# Tuning a helical minibinder against FimT

FimT from *Rhizobium* is a type IV pilus assembly protein. The site considered here is mostly the face of a β-sheet, where small glycines and alanines lie among larger hydrophobic side chains, with polar loops and a helix nearby.

Target sequence: MSMKTLILSAAIVFASTAAFAGGNVSVTSQSGTGNMAATGQVGHGNFSGIGQVGKGNYAQSLQSGKNNISATAQFGKANQSYTNQAGKANLSATVQFGHSNYSETDQSGKGNMSVTVQH

Starting binder, 71 residues: SPEDDEMIRAIEILLEILDLAEEENRRRLAAAKKKAGPKDRDEEEDLELIQRLLEEMKEQFRQLEEEAKQQ

Predicted structure:
């Protein structure tokens, strides 16, 4: 894939990064202007995905523990998302579209599932 | 409508992320099954729970996407 193709694409392209066995996985794709993503992972087997398309979107994903999964998708302008997971096997998915949406998700314990859709 | 199109695109981004998470979960589940110890049985149970939650979550988003496409 050429560098021109990656720069000119408006579509989200997730590049797979190899992780060591038992490690954490973070995938982030940003398209547009001024989007910001911050991912923090402590522990083992945590997975975080953040996809942002548009202008000025902000996403933070913090995970501590084992086998937590976070997925955040923002399409639009000035959407803000904060996800915190502590424990084991917690699953969070956040979808924001439109503009100026705000979401904060806190999960602790084991096996909790959260779904957030905003516009 | 423009709002429905934005919703559809956002859901597609999320489903791509969930597909990657599911692929990784399947790999880890297979590895845990090969080890067959007590610690690995607890891991296997957690990964199986995650697999079921991922399947349910993906189905919920597919239904939302289908509804938005019919608007």
């Amino acid at each position: 894939m050429s560098m021109k193709t990656l720069i000119l694409s408006a579509a989200i392209v997730f590049a797979s990064t190899a992780a060591f066995a038992g490690g954490n996985v973070s995938v982030t794709s940003q398209s547009g202007t001024g989007n910001m993503a911050a991912t923090g992972q402590v522990g083992h087997g945590n997975f975080s995905g953040i996809g942002q398309v548009g202008k000025g979107n902000y996403a933070q994903s913090l995970q501590s523990g084992k086998n937590n999964i976070s997925a955040t998708a923002q399409f639009g302008k000035a959407n803000q998302s904060y996800t915190n997971q502590a424990g084991k096997a917690n699953l969070s998915a956040t979808v924001q579209f439109g503009h100026s949406n705000y979401s904060e998700t806190d999960q602790s314990g084991k096996g909790n599932m959260s779904v957030t859709v905003q516009h | 409508s423009p709002e429905d199109d934005e919703m559809i695109r956002a859901i597609e981004i999320l489903l791509e992320i969930l597909d990657l998470a599911e692929e990784e979960n399947r790999r880890r589940l297979a590895a845990a099954k090969k080890k067959a110890g007590p610690k690995d049985r607890d891991e296997e149970e957690d990964l199986e729970l995650i697999q079921r939650l991922l399947e349910e979550m993906k189905e919920q988003f597919r239904q939302l996407e289908e509804e938005a496409k019919q608007q």

The binder lays two helices across the sheet. Helix 1 contributes Ile13, Leu14 and Ile17, among others, while helix 2 contributes Ile50, Leu54, Met57 and Phe61. Every substitution is in the binder, and each mutant is built on the running best and compared with it. All structures and outcomes come from computational prediction, so real binding may differ.

## 1. L47A+I50Q+L54F

This mutant is predicted to bind worse than the starting design. On binder helix 2, Leu47 grazes target Asn67, Ile50 sits against target Asn67, Ile69 and Ala89, and Leu54 meets target Ile69 and Leu91. The mutant cannot be placed reliably, so its contacts are unknown. A polar glutamine and a bulky phenylalanine may both fit this patch poorly.

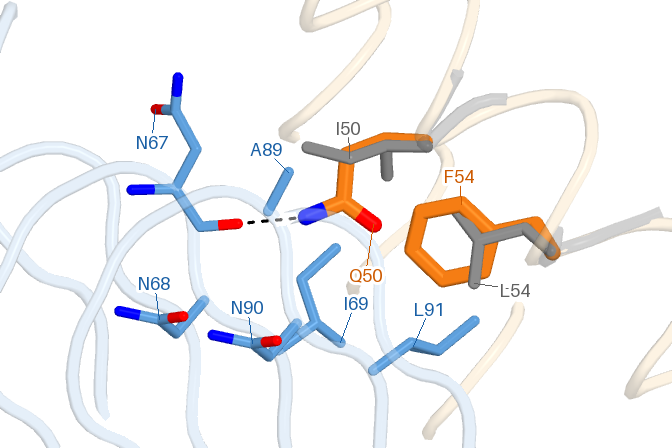
I50Q and L54F near target Asn67, Ile69, Ala89 and Leu91, with old side chains in gray, new ones in orange and target residues in blue. The close-ups each come from a single predicted structure, whose polar contacts are dashed; only those that persist from model to model count as bonds in the text.

## 2. L14Y+I17T+L47P

The result is a large predicted loss. Binder Leu14 and Ile17 normally cover the middle of the sheet, around target Gly49, Ala71 and Ala93, and the mutant yields no trustworthy bound structure. Tyrosine could crowd the interface, threonine offers less hydrophobic surface, and proline tends to break helices. Any of these might contribute.

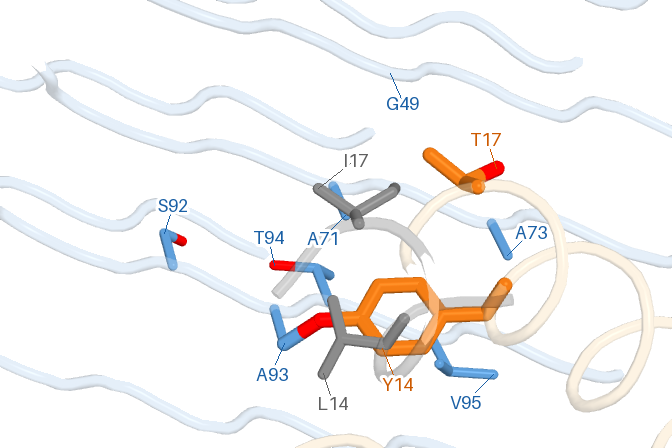
L14Y and I17T with target Gly49, Ala71, Ala73, Ala93 and Val95.

## 3. L14V+L53I

Predicted binding is about the same, and the starting design stays the running best. The shorter binder Val14 keeps target Ala71 and Val95 but no longer reaches Thr72, Ala73 or Ala93. Binder Ile53 retains target Leu91 and Met113 and adds Gly111. The two changes may be individually harmless, or they may offset each other.

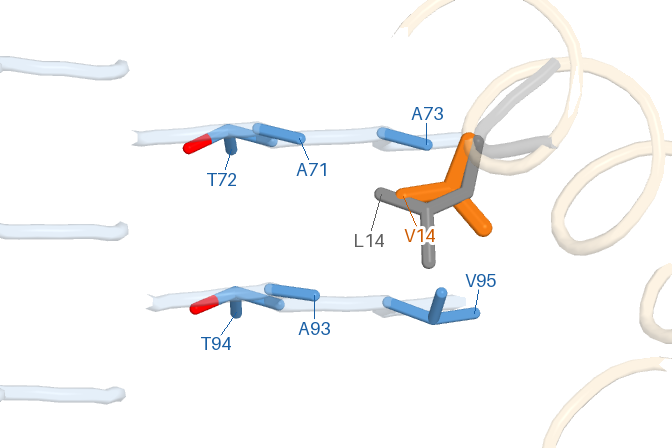
L14V beside target Ala71, Thr72, Ala73, Ala93 and Val95.

## 4. I50L

This substitution brings a large predicted gain and becomes the running best. Binder Leu50 touches the same target residues as the isoleucine: Asn67, Ile69 and Ala89. Elsewhere, binder Ala10 now meets target Phe97. These contacts hardly explain so large an effect. Leucine branches farther from the backbone and favors helices more, so it may sit more comfortably here.

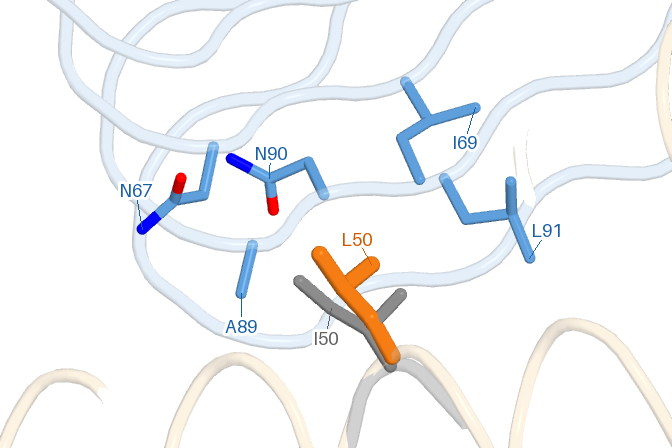
I50L among target Asn67, Ile69, Ala89 and Leu91.

## 5. E43Y

The mutant is predicted to bind worse and is set aside. Binder Glu43, on helix 2, forms a hydrogen bond with Asn67 in a target loop, whereas tyrosine only leans against that residue. Binder Asp46 gains a contact with target Ala89, but extra packing seems a poor exchange for a hydrogen bond at this polar edge.

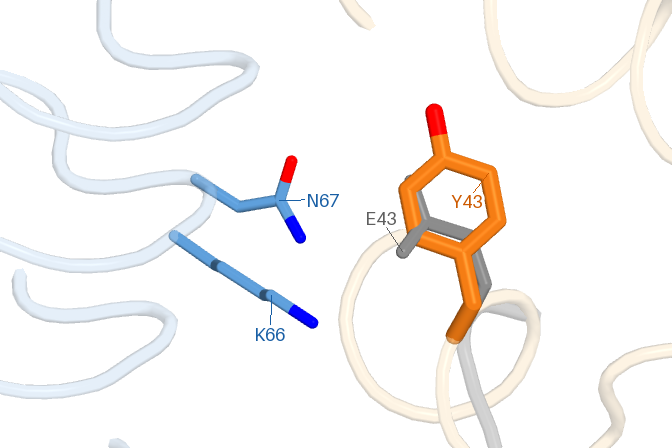
E43Y next to target Lys66 and Asn67.

## 6. I13L

Here the outcome is a predicted loss, so binder Ile13 stays. Both side chains rest on target Gly51 and Ala73, and the contacts leave the difference unexplained. Isoleucine may simply match this shallow surface more closely. The same exchange is favorable at binder position 50, which shows how much the choice between isomers depends on location.

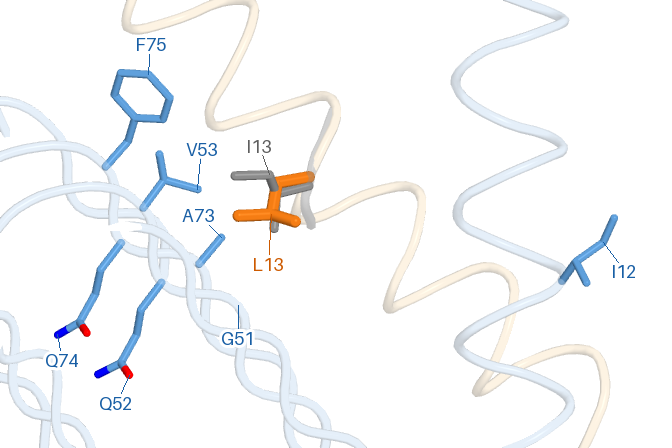
I13L with target Gly51, Val53, Ala73 and Phe75.

## 7. M7K+E24F

The pair gives a predicted gain, and both substitutions are carried forward. Binder Lys7 lies against target Phe97, as the methionine does. Binder Glu24 touches target Val25 and Phe47, and Phe24 keeps these while adding Ala15, Ala18, Ala19 and Gly45.

Neighboring binder residues also engage the target helix: Leu20 reaches its Leu8 and Ala11, and Arg27 hydrogen-bonds to its Ser16. A ring filling the hydrophobic space between helix and sheet is the likelier explanation, although neither substitution is tested alone.

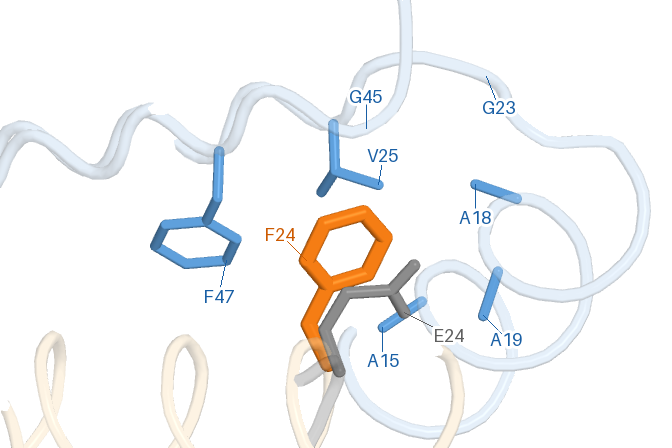
E24F with target Ala15, Ala18, Ala19, Val25, Gly45 and Phe47.

## 8. K7M+R9E+F24E

Binding is predicted to be worse, and the running best holds. Binder positions 7 and 9 keep their respective target partners, Phe97 and Phe75. The restored Glu24, however, only brushes target Ala19 and Val25, and the binder loses its links to target Leu8, Ala11 and Ser16. This fits a role for the ring, though the charge reversal at position 9 could also matter.

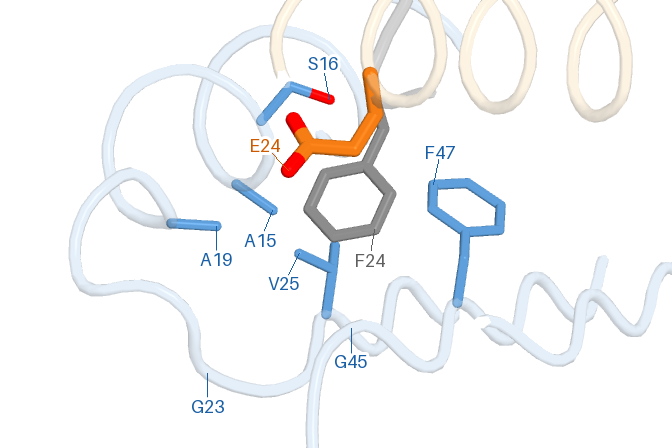
F24E near target Ala15, Ser16, Ala19, Val25 and Phe47.

## 9. E16A+K39E

These substitutions leave predicted binding essentially unchanged and are not kept. Binder position 16 trades target Lys4 for Ile7, while position 39 has no lasting target contact with either charge. Binder Phe24 lets go of target Ala15 and Ala18, and the hydrogen bond to target Ser16 disappears, suggesting that some contacts with the target helix are dispensable.

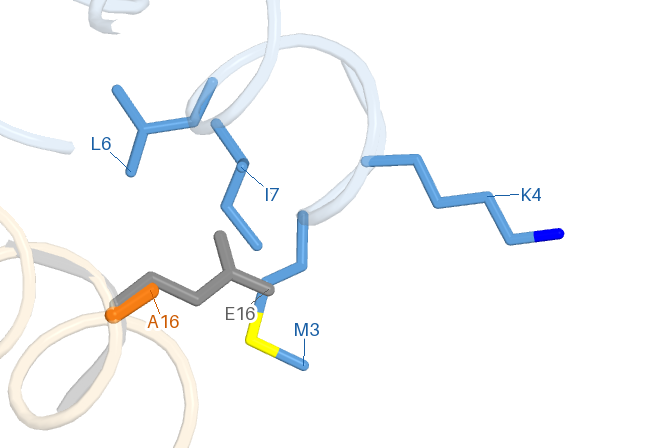
E16A beside target Met3, Lys4, Leu6 and Ile7.

## 10. E6W+D46W

The double tryptophan mutant is predicted to bind much worse. Binder Trp6 keeps the glutamate's contacts with target Phe75 and Phe97 and extends to Gly98 and His99. Binder Trp46 spreads over target Lys88, Ala89, Lys110 and Gly111, but gives up the aspartate's salt bridge to Lys110. Lost charge pairing or excess bulk near the loops may outweigh the added surface.

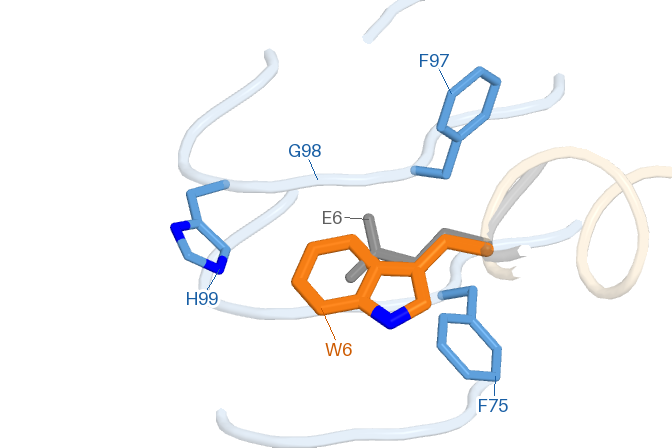
E6W with target Phe75, Phe97, Gly98 and His99.

## 11. E3L+E16R

The prediction is roughly level with the running best, which stays. Binder Glu3 only skims target Phe97, while Leu3 settles against both Phe97 and His119. At binder position 16, arginine gives up the glutamate's contact with target Lys4 and just reaches Thr5. Both peripheral positions appear tolerant of different chemistry.

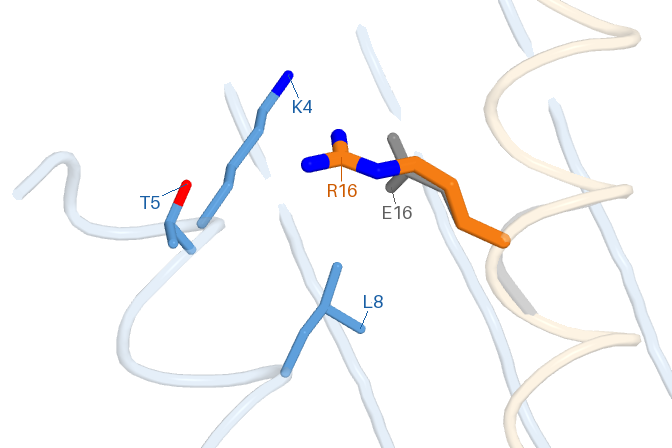
E16R near target Lys4, Thr5 and Leu8.

## 12. I17K+E23Y

A large predicted loss follows. Binder Ile17 covers target Gly49, Ile50 and Ala71. Lysine keeps only Gly49 of these and forms a hydrogen bond with target Ser29. Binder position 23 makes no consistent contact before or after, so suspicion falls on position 17, where a hydrogen bond probably cannot repay the cost of placing a charge on a nonpolar surface.

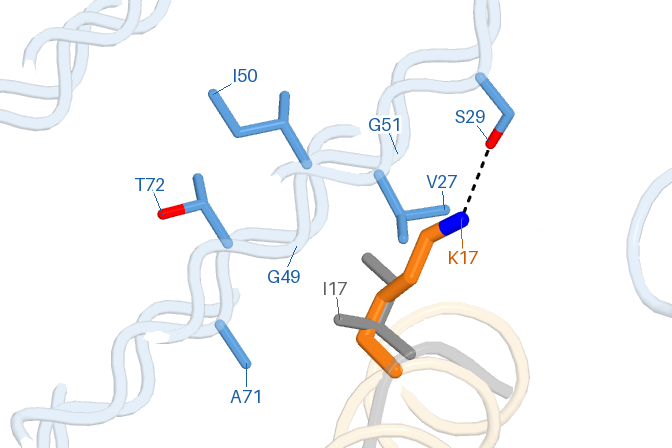
I17K with target Ser29, Gly49, Ile50 and Ala71.

## 13. I17M

Methionine at this position is predicted to bind worse, so the isoleucine remains. Binder Met17 still touches target Gly49 and Ile50 but misses Ala71, and binder Glu6 loses target Phe97. Hydrophobicity alone appears insufficient. A compact, branched side chain may cover this flat spot better than a long, flexible one.

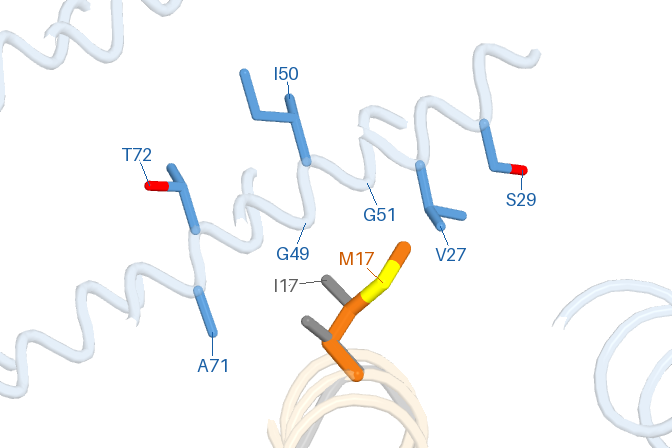
I17M beside target Gly49, Ile50, Gly51 and Ala71.

## 14. L64Q

Predicted binding hardly moves, and the substitution is not adopted. Binder position 64 lies toward the end of helix 2, where leucine and glutamine alike make only glancing contact with target Val117. With so little contact at stake, the polarity of this side chain seems unimportant.

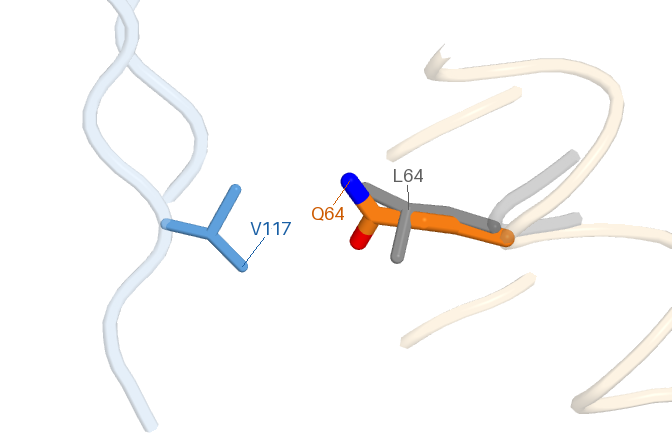
L64Q next to target Val117.

## 15. I17A+R27Y+L54M

This mutant is predicted to bind far worse. Binder Ala17 barely reaches target Phe47 and Ala71, giving up the isoleucine's close packing on the sheet. Binder Tyr27 loses the arginine's hydrogen bond to target Ser16, while Met54 preserves the contacts with target Ile69 and Leu91. The effects cannot be separated, but a gap at position 17 would fit the other losses involving that residue.

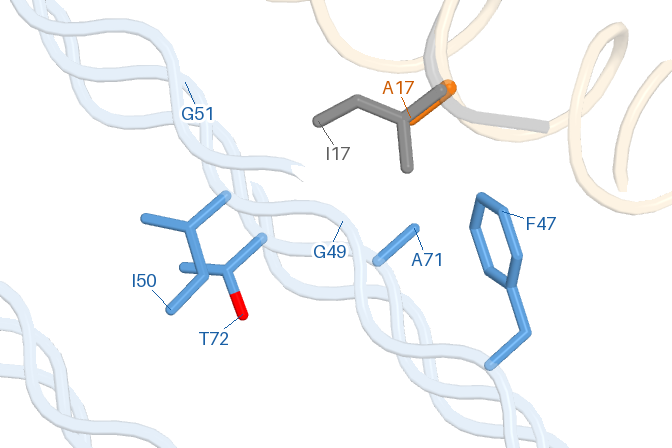
I17A with target Phe47, Gly49, Ile50 and Ala71.

## 16. L50Y

The substitution causes a large predicted loss, and binder Leu50 stays. Tyrosine still touches target Ile69 and Ala89 and hydrogen-bonds to the backbone of both and of Asn90, but it drops the contact with Asn67. Binder helix 1 also loses contacts with target Leu8, Ala15 and Phe97. The ring may be too large for this space, shifting the binder despite the new hydrogen bonds.

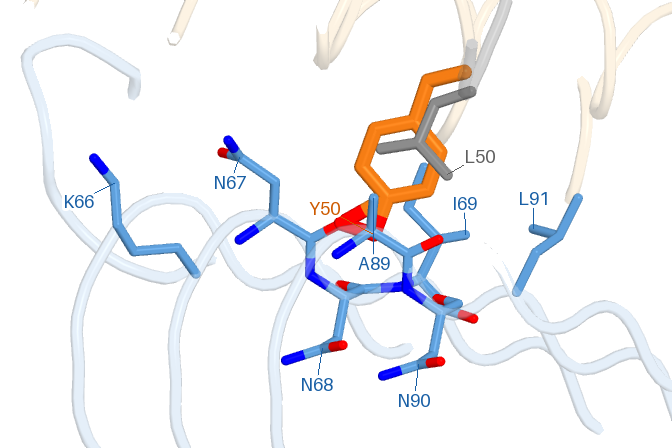
L50Y among target Asn67, Ile69, Ala89 and Asn90.

## 17. L14M+E16G+L53N

Together these give a predicted gain, and all three enter the running best. Binder Met14 keeps the leucine's contacts with target Ala71, Thr72, Ala73, Ala93 and Val95, and adds Thr94. Binder Gly16 nearly loses touch with target Lys4, and Asn53 keeps target Met113 but not Gly111. A flexible methionine following the sheet is a plausible source of the gain, but no mutant isolates it.

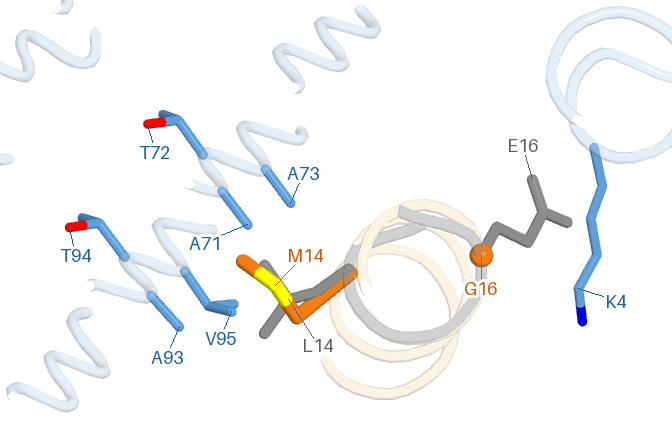
L14M and E16G with target Lys4, Ala71, Ala73, Ala93, Thr94 and Val95.

## 18. K7M+R9Q+M14V

There is no clear predicted change, so the running best stands. Binder positions 7 and 9 still rest on target Phe97 and Phe75. Binder Val14 retains target Ala71, Ala73 and Val95 but loses Thr72, Ala93 and Thr94, while binder Leu18 picks up target Ala71, perhaps compensating. As in mutant 3, valine appears tolerated, which cautions against crediting too much to methionine's reach.

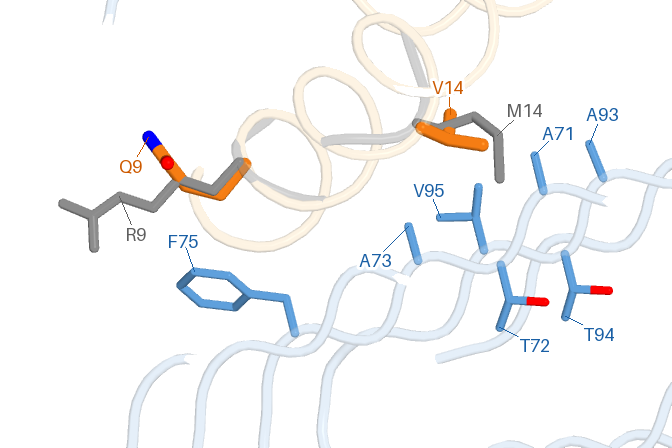
M14V and R9Q near target Ala71, Ala73, Phe75 and Val95.

## What the predictions favor for FimT

The overall best is mutant 17. It carries M7K+L14M+E16G+E24F+I50L+L53N relative to the starting design and is predicted to bind much better.

Final sequence: SPEDDEKIRAIEIMLGILDLAEEFNRRRLAAAKKKAGPKDRDEEEDLELLQRNLEEMKEQFRQLEEEAKQQ

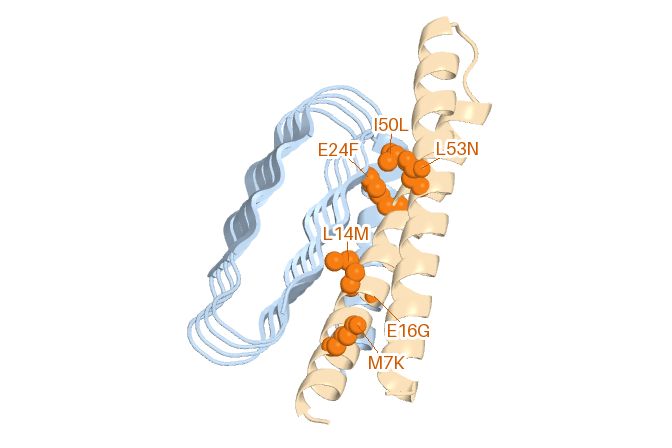
The whole final complex, with the target in pale blue, the binder in pale orange and the side chains that differ from the start as orange spheres.

The predictions favor a hydrophobic binder face shaped closely to the sheet. Single substitutions give the clearest evidence: isoleucine is preferred to leucine at position 13 and to methionine at 17, and leucine is strongly preferred to isoleucine or tyrosine at 50. Position 14 accommodates leucine, methionine or valine in the combinations tried. Binder Leu54, Met57 and Phe61 complete this face, though the last two are never varied.

Around that core, the favored designs put a phenylalanine at binder position 24, between the target's helix and sheet. They also keep acidic residues at 43 and 46, near the target loops bearing Asn67 and Lys110. Binder positions 3, 16, 39 and 64 look more permissive.

The changes to avoid are those that accompany predicted losses: a small, polar or charged residue at 17, a large aromatic ring at 14 or 50, aromatics in place of the acidic residues at 6, 43 and 46, and proline within helix 2. Several of these are seen only in combination, so their individual costs are uncertain. Overall, the predictions favor side chains that fit the local shape and polarity over those that merely touch more of the target.